Nanobody design against ribosomal protein L25

The starting design was a 113-residue nanobody (VHH), modelled with its three CDRs and part of its framework resting against 50S ribosomal protein L25 from Actinomycetes. All structures and binding effects described here were inferred by computation, and none was observed experimentally. Residues are numbered sequentially along each chain, without an antibody numbering scheme.

Target sequence: MSENVLVVESRTEFGKGAARRARRAGFVPGVLYGAGEETLHLDVPGHDLFLIARSTKGAKVELQLDGKKIAAFIKSVQVHPVSRALLHVDFQLDK

Starting binder sequence: DVQLQASGGGSVQAGGSLRLSCVASQNISRFKYLGWYRQVPGSQRERVALIRGDFTIYAGSVEGRFTISRDNAKNSIYLQMNNLKPEDSAVYYCRATSSSAYWGQGTQVTVSS

In CDR1, the binder's Y33 lay against target V7, E9 and F27 and hydrogen-bonded to the V7 backbone, while K32 touched V7 and paired with D48. In CDR2, L50 and R52 met target F27, and F55 and I57 rested on the helix bearing A25. In CDR3, R95 formed salt bridges with target E9 and D66. From the framework, Y37 bonded to target E9, R47 to T12 and D43, G60 to E13, and E63 to R24. Each mutant was compared with the parent sequence, meaning the best design up to that point.

After Y33I, the binder was predicted to bind more loosely. The mutant could not be placed reliably on the target. Isoleucine lacks both the ring and the hydroxyl of tyrosine, so it probably could not span target V7, E9 and F27 or keep the backbone hydrogen bond.

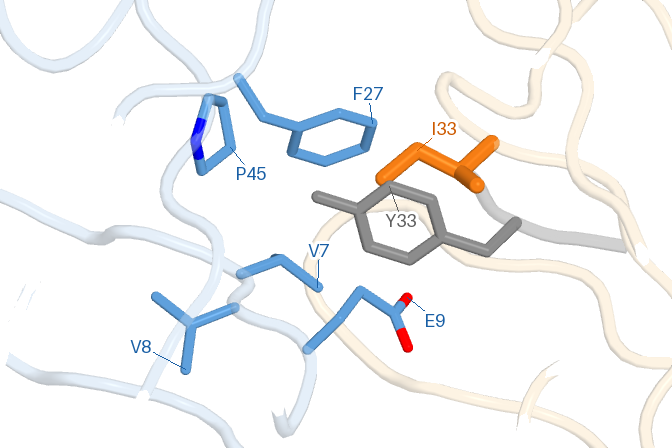
Y33I beside target V7, V8, E9, F27 and P45, with the old side chain gray, the new one orange and target residues blue. Dashes in these pictures mark polar contacts in a single prediction; the description keeps to bonds found in a majority of the models.

With L50Y, Y58H and S99H, the binder ranked below the parent sequence in predicted binding. L50 had leaned on target F27, whereas Y58 had only grazed E13 and R21, and S99 had grazed Q64 and G67. No dependable pose emerged. Tyrosine may have crowded F27, but the edits were not separated.

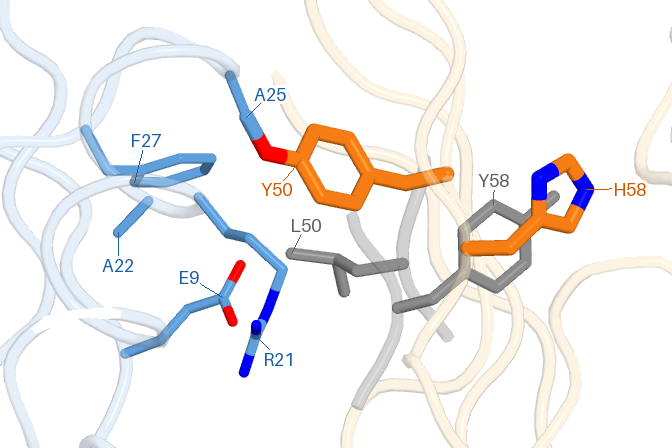
L50Y and Y58H near target E9, R21, A22, A25 and F27.

Swapping in F55N, A59N and S99P gave a stronger predicted binder, which became the parent sequence. N55 kept the contact with target A25, and N59 only brushed E13 and R21. P99 settled against target V7 and Q64 and made a backbone-to-backbone hydrogen bond with G67. Elsewhere, binder R52 reached P45 and K32 lost its salt bridge. Proline may have stiffened CDR3 in a useful shape, although the gain belonged to the edits as a group.

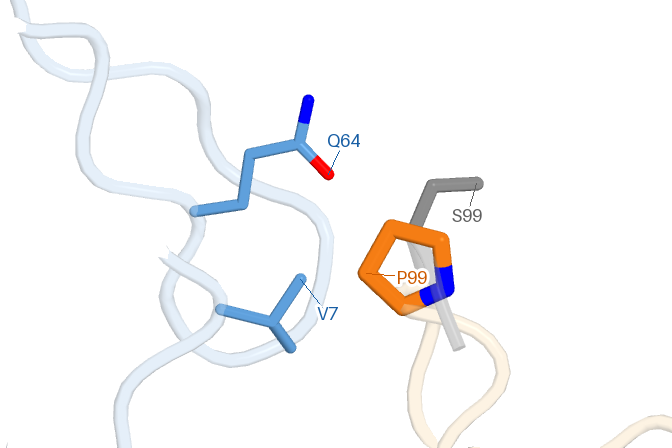
S99P beside target V7 and Q64.

After N59W, the binder was expected to bind much more loosely, and its position became uncertain. N59 had made little contact with target E13 and R21, so the likely problem was the bulk of tryptophan next to binder G60, which had bonded to E13.

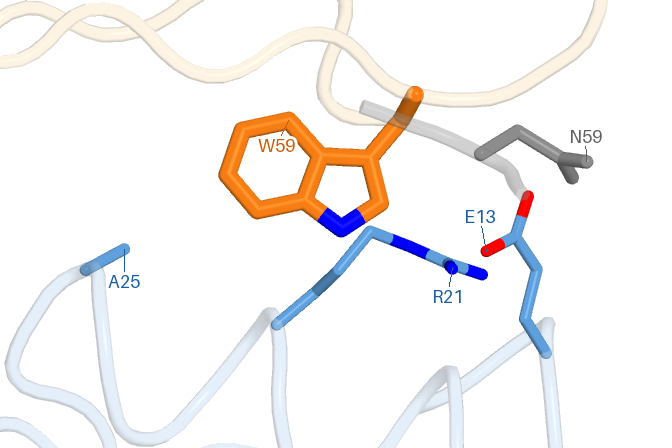
N59W near target E13, R21 and A25.

With R95N, predicted binding fell far below that of the parent sequence. The mutant found no convincing placement. Short, neutral asparagine could not replace the salt bridges to target E9 and D66, which suggested that this acidic patch needed a long, positively charged partner.

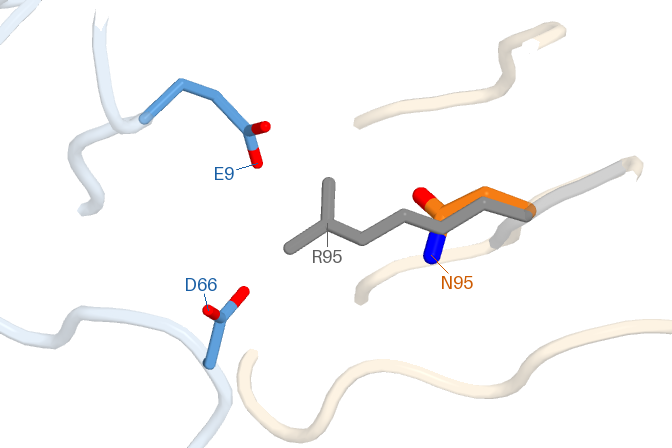
R95N, overlaid on the earlier design's pose, beside target E9 and D66.

Swapping in K32R and Y33P left a much weaker predicted binder with no reliable pose. Both original residues had touched target V7, and Y33 had also covered E9 and F27. Arginine preserved the charge, whereas proline removed the ring and constrained the backbone. Losing the tyrosine was the likelier cause, given Y33I, but K32R was not tested alone.

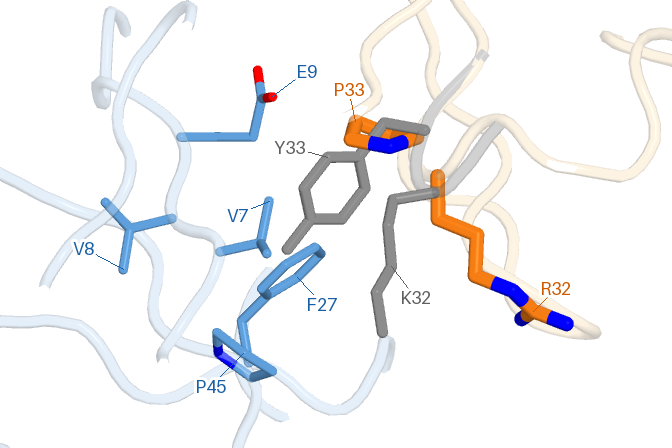
Y33P and K32R, overlaid on the earlier design's pose, near target V7, V8, E9, F27 and P45.

After R52F, the binder was predicted to bind more tightly, and the edit was carried forward. Arginine had touched target F27 and P45, while phenylalanine lay across A25, G26 and F27. Binder I57 also reached F27, and K32 regained its salt bridge with D48. A flat, nonpolar ring probably suited this uncharged patch better than a flexible, charged chain.

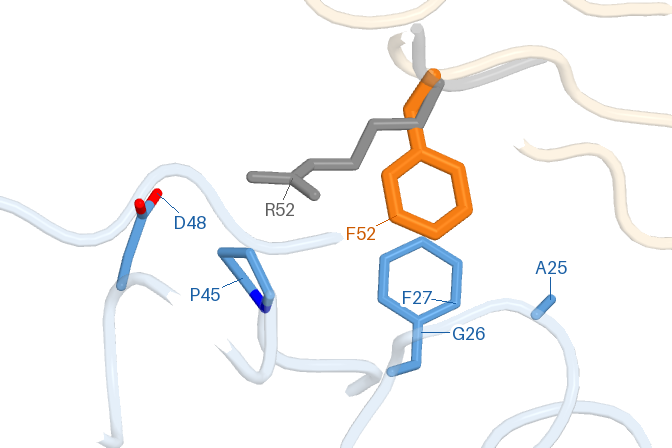
R52F among target A25, G26, F27, P45 and D48.

With G53K, the binder ranked alongside the parent sequence in predicted binding, and the edit was not kept. Neither glycine nor lysine made lasting contact with the target at this CDR2 position, so the added charge apparently had nothing to act on.

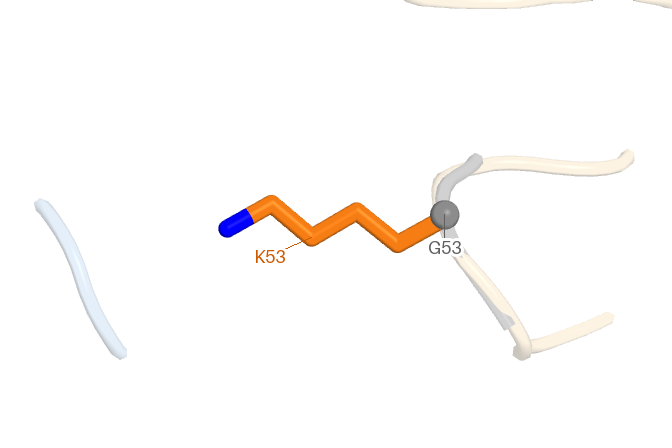
G53K, with no target residue near enough to be drawn.

Swapping in L50I produced a much weaker predicted binder, which could not be positioned with confidence. Leucine had rested on target F27. Isoleucine is similarly nonpolar but branches nearer the backbone, and may have fitted poorly among the neighbors it had in this parent sequence. The contacts did not explain so large a drop.

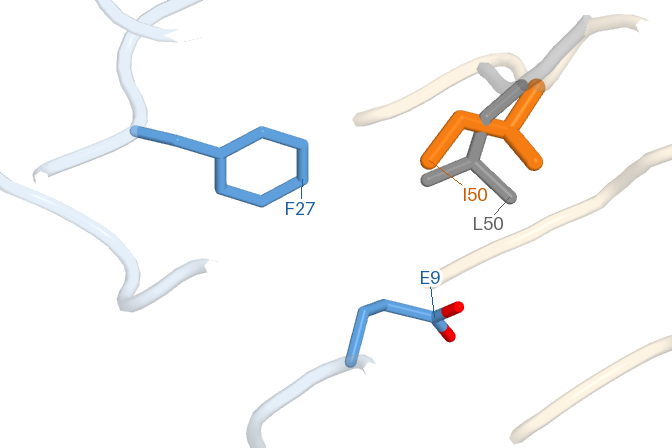
L50I beside target E9 and F27.

After L50N, the binder was expected to bind more loosely. Asparagine gave up target F27 and only skimmed E9. Binder F52 lost G26 and I57 lost R21, although E63 regained its salt bridge with R24. A polar amide was probably a poor partner for the F27 ring.

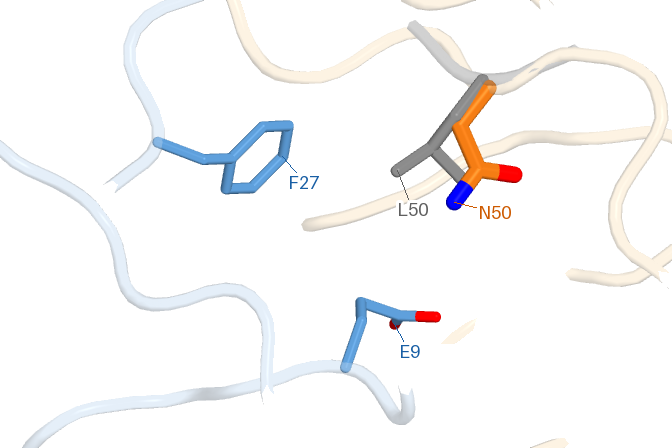
L50N beside target E9 and F27.

With F52L and N59S, the binder ranked below the parent sequence in predicted binding. L52 held target F27 but no longer covered A25 and G26, while S59 stayed as peripheral as N59. Binder R47 lost its bond to T12, and contacts gained from L50 to E9 and from E63 to R24 did not compensate. The reduced coverage at position 52 was a plausible cause, though it was not isolated.

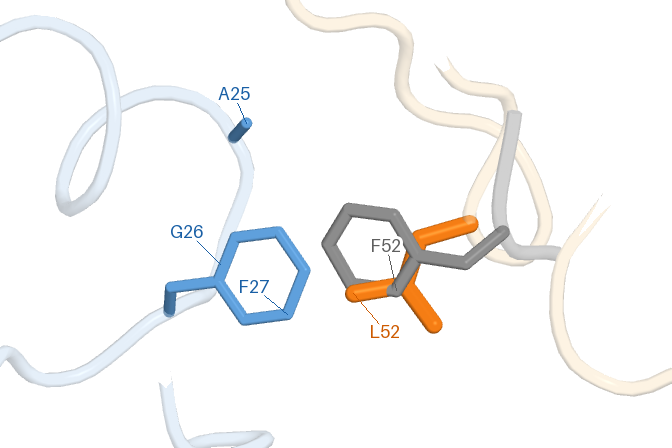
F52L beside target A25, G26 and F27.

Swapping in S100Y made for a far weaker predicted binder with no settled pose. S100 had sat just within reach of target G67. A large ring there may have collided with that loop or displaced the adjacent binder P99.

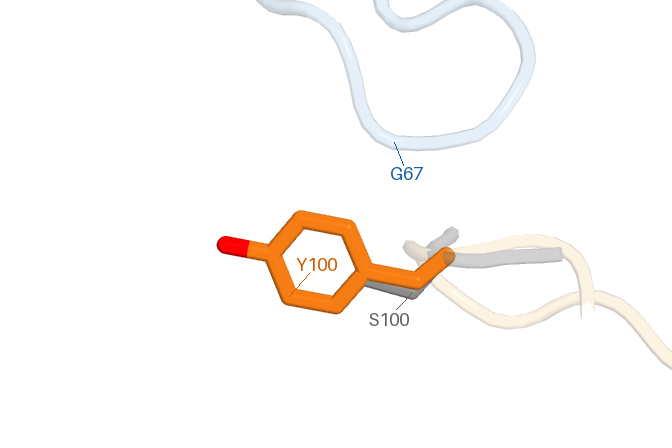
S100Y, overlaid on the earlier design's pose, near target G67.

After K32I and I57D, the binder was predicted to bind more tightly, and this mutant became the parent sequence. I32 kept target V7 but gave up P45 and the D48 salt bridge. D57 kept A25, lost R21, A22 and F27, and sat near the like-charged D43. Those losses did not explain the gain. New hydrogen bonds, from the binder's Y58 backbone to target R21 and from T97 to E9, hinted that the interface had reseated, but neither edit could be credited alone.

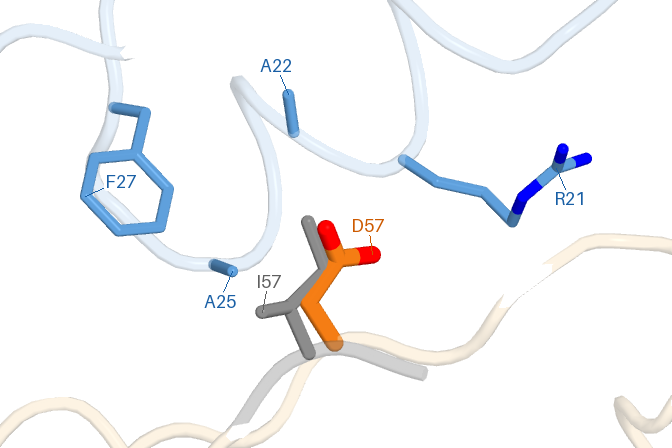
I57D near target R21, A22, A25 and F27.

With N55Y, predicted binding dropped far below that of the parent sequence. By then N55 both touched target A25 and hydrogen-bonded to its backbone. Tyrosine kept the contact but lost the bond, suggesting that a compact amide suited this spot better than a ring.

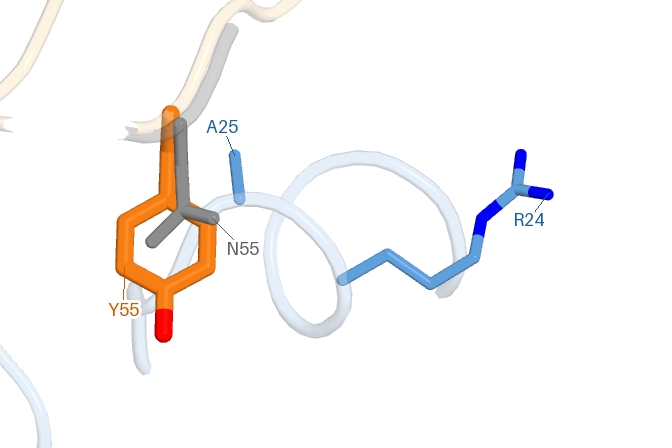
N55Y beside target R24 and A25.

Swapping in L50I on this parent sequence gave a stronger predicted binder, and the edit was kept. Isoleucine rested on target F27 just as leucine had, so the contacts did not account for the gain. The same edit had fared very badly before K32I and I57D. One possibility was that withdrawing I57 from F27 had made room for a differently branched side chain.

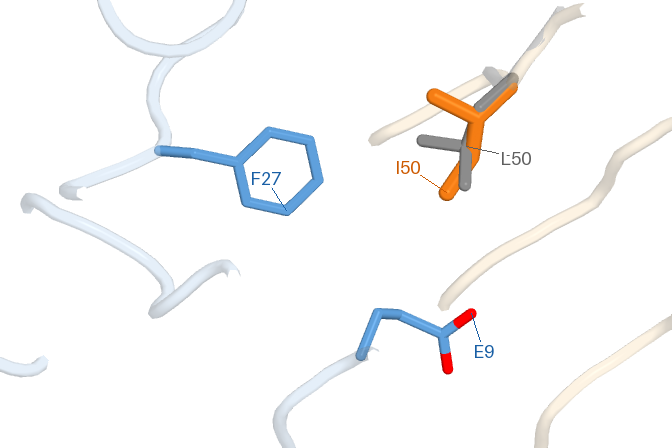
L50I in the later parent sequence, beside target E9 and F27.

After D57A, the binder was expected to bind more loosely. In this parent sequence D57 lay against target R21 and A25, which alanine scarcely reached. The edit probably cost both surface contact and a favorable charge near R21.

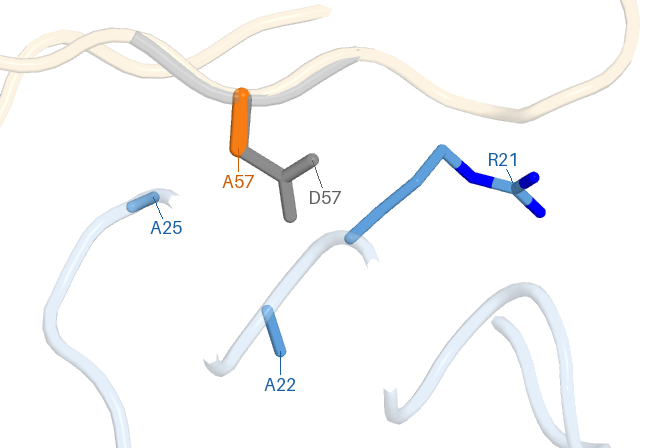
D57A near target R21, A22 and A25.

With P99K, the binder ranked far below the parent sequence in predicted binding and had no trustworthy pose. Proline had fitted against target V7 and Q64 while its backbone bonded to G67. Flexible lysine probably lost that compact fit and the restraint on CDR3.

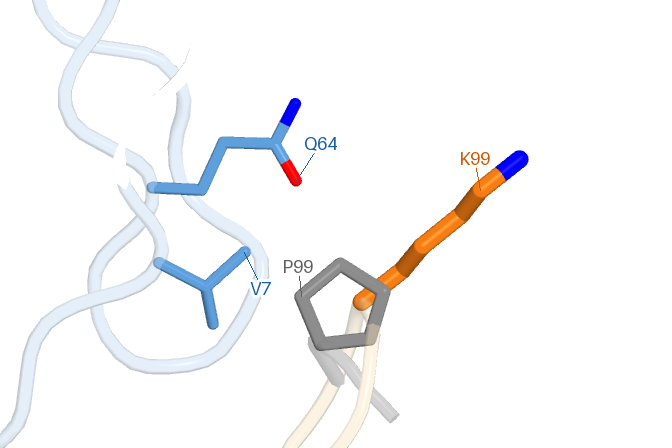
P99K, overlaid on the earlier design's pose, beside target V7 and Q64.

Swapping in D57E left a weaker predicted binder. Glutamate kept target R21 and A25 and added contact and a backbone hydrogen bond with A22, but it also came close to D43. Repulsion may have outweighed the additions, although aspartate had sat near D43 in an earlier improved design, so the explanation remained tentative.

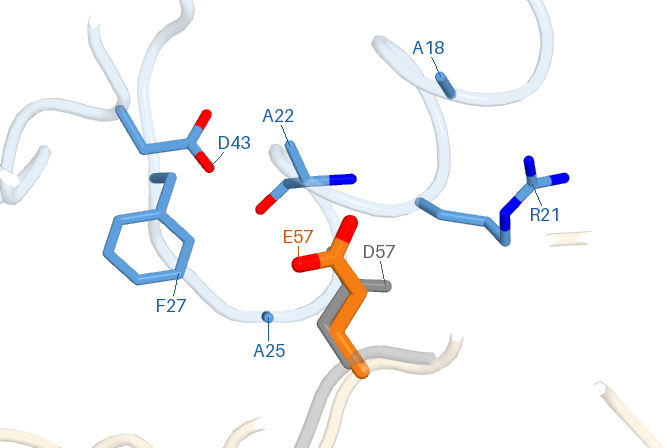
D57E among target A18, R21, A22, A25, F27 and D43.

The best design carried K32I, L50I, R52F, F55N, I57D, A59N and S99P. It ranked far above the start in predicted binding, and its interface was modelled with confidence.

Final binder sequence: DVQLQASGGGSVQAGGSLRLSCVASQNISRFIYLGWYRQVPGSQRERVAIIFGDNTDYNGSVEGRFTISRDNAKNSIYLQMNNLKPEDSAVYYCRATSPSAYWGQGTQVTVSS

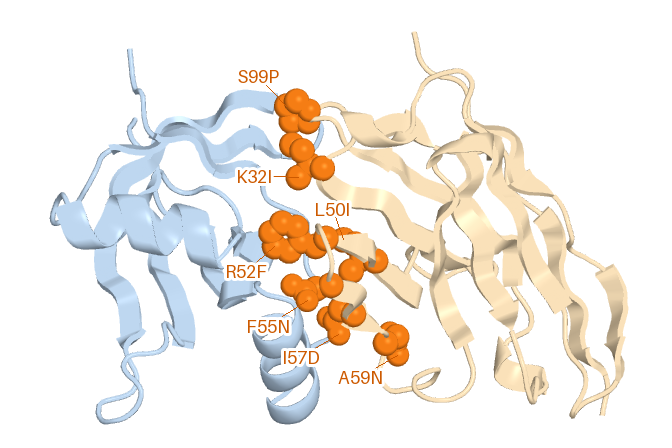
The final complex, with the target pale blue, the binder pale orange and side chains that differ from the start as orange spheres.

The predictions favored nonpolar cover for target V7 and F27: tyrosine at binder position 33, phenylalanine at 52, proline at 99 and an aliphatic residue at 50, where the choice between leucine and isoleucine depended on the surrounding sequence. They favored arginine at 95 for target E9 and D66, in an interface where Y37 and T97 also bonded to E9 and R47 paired with D43. Along the target's R21 to A25 helix, they preferred short polar side chains, with asparagine at 55 and aspartate at 57. Isoleucine at 32 was retained without separate evidence, and position 53 tolerated lysine to no benefit. They disfavored removing Y33, R95 or P99, placing a polar residue at 50, shortening or lengthening D57, and adding large rings at 55, 59 or 100.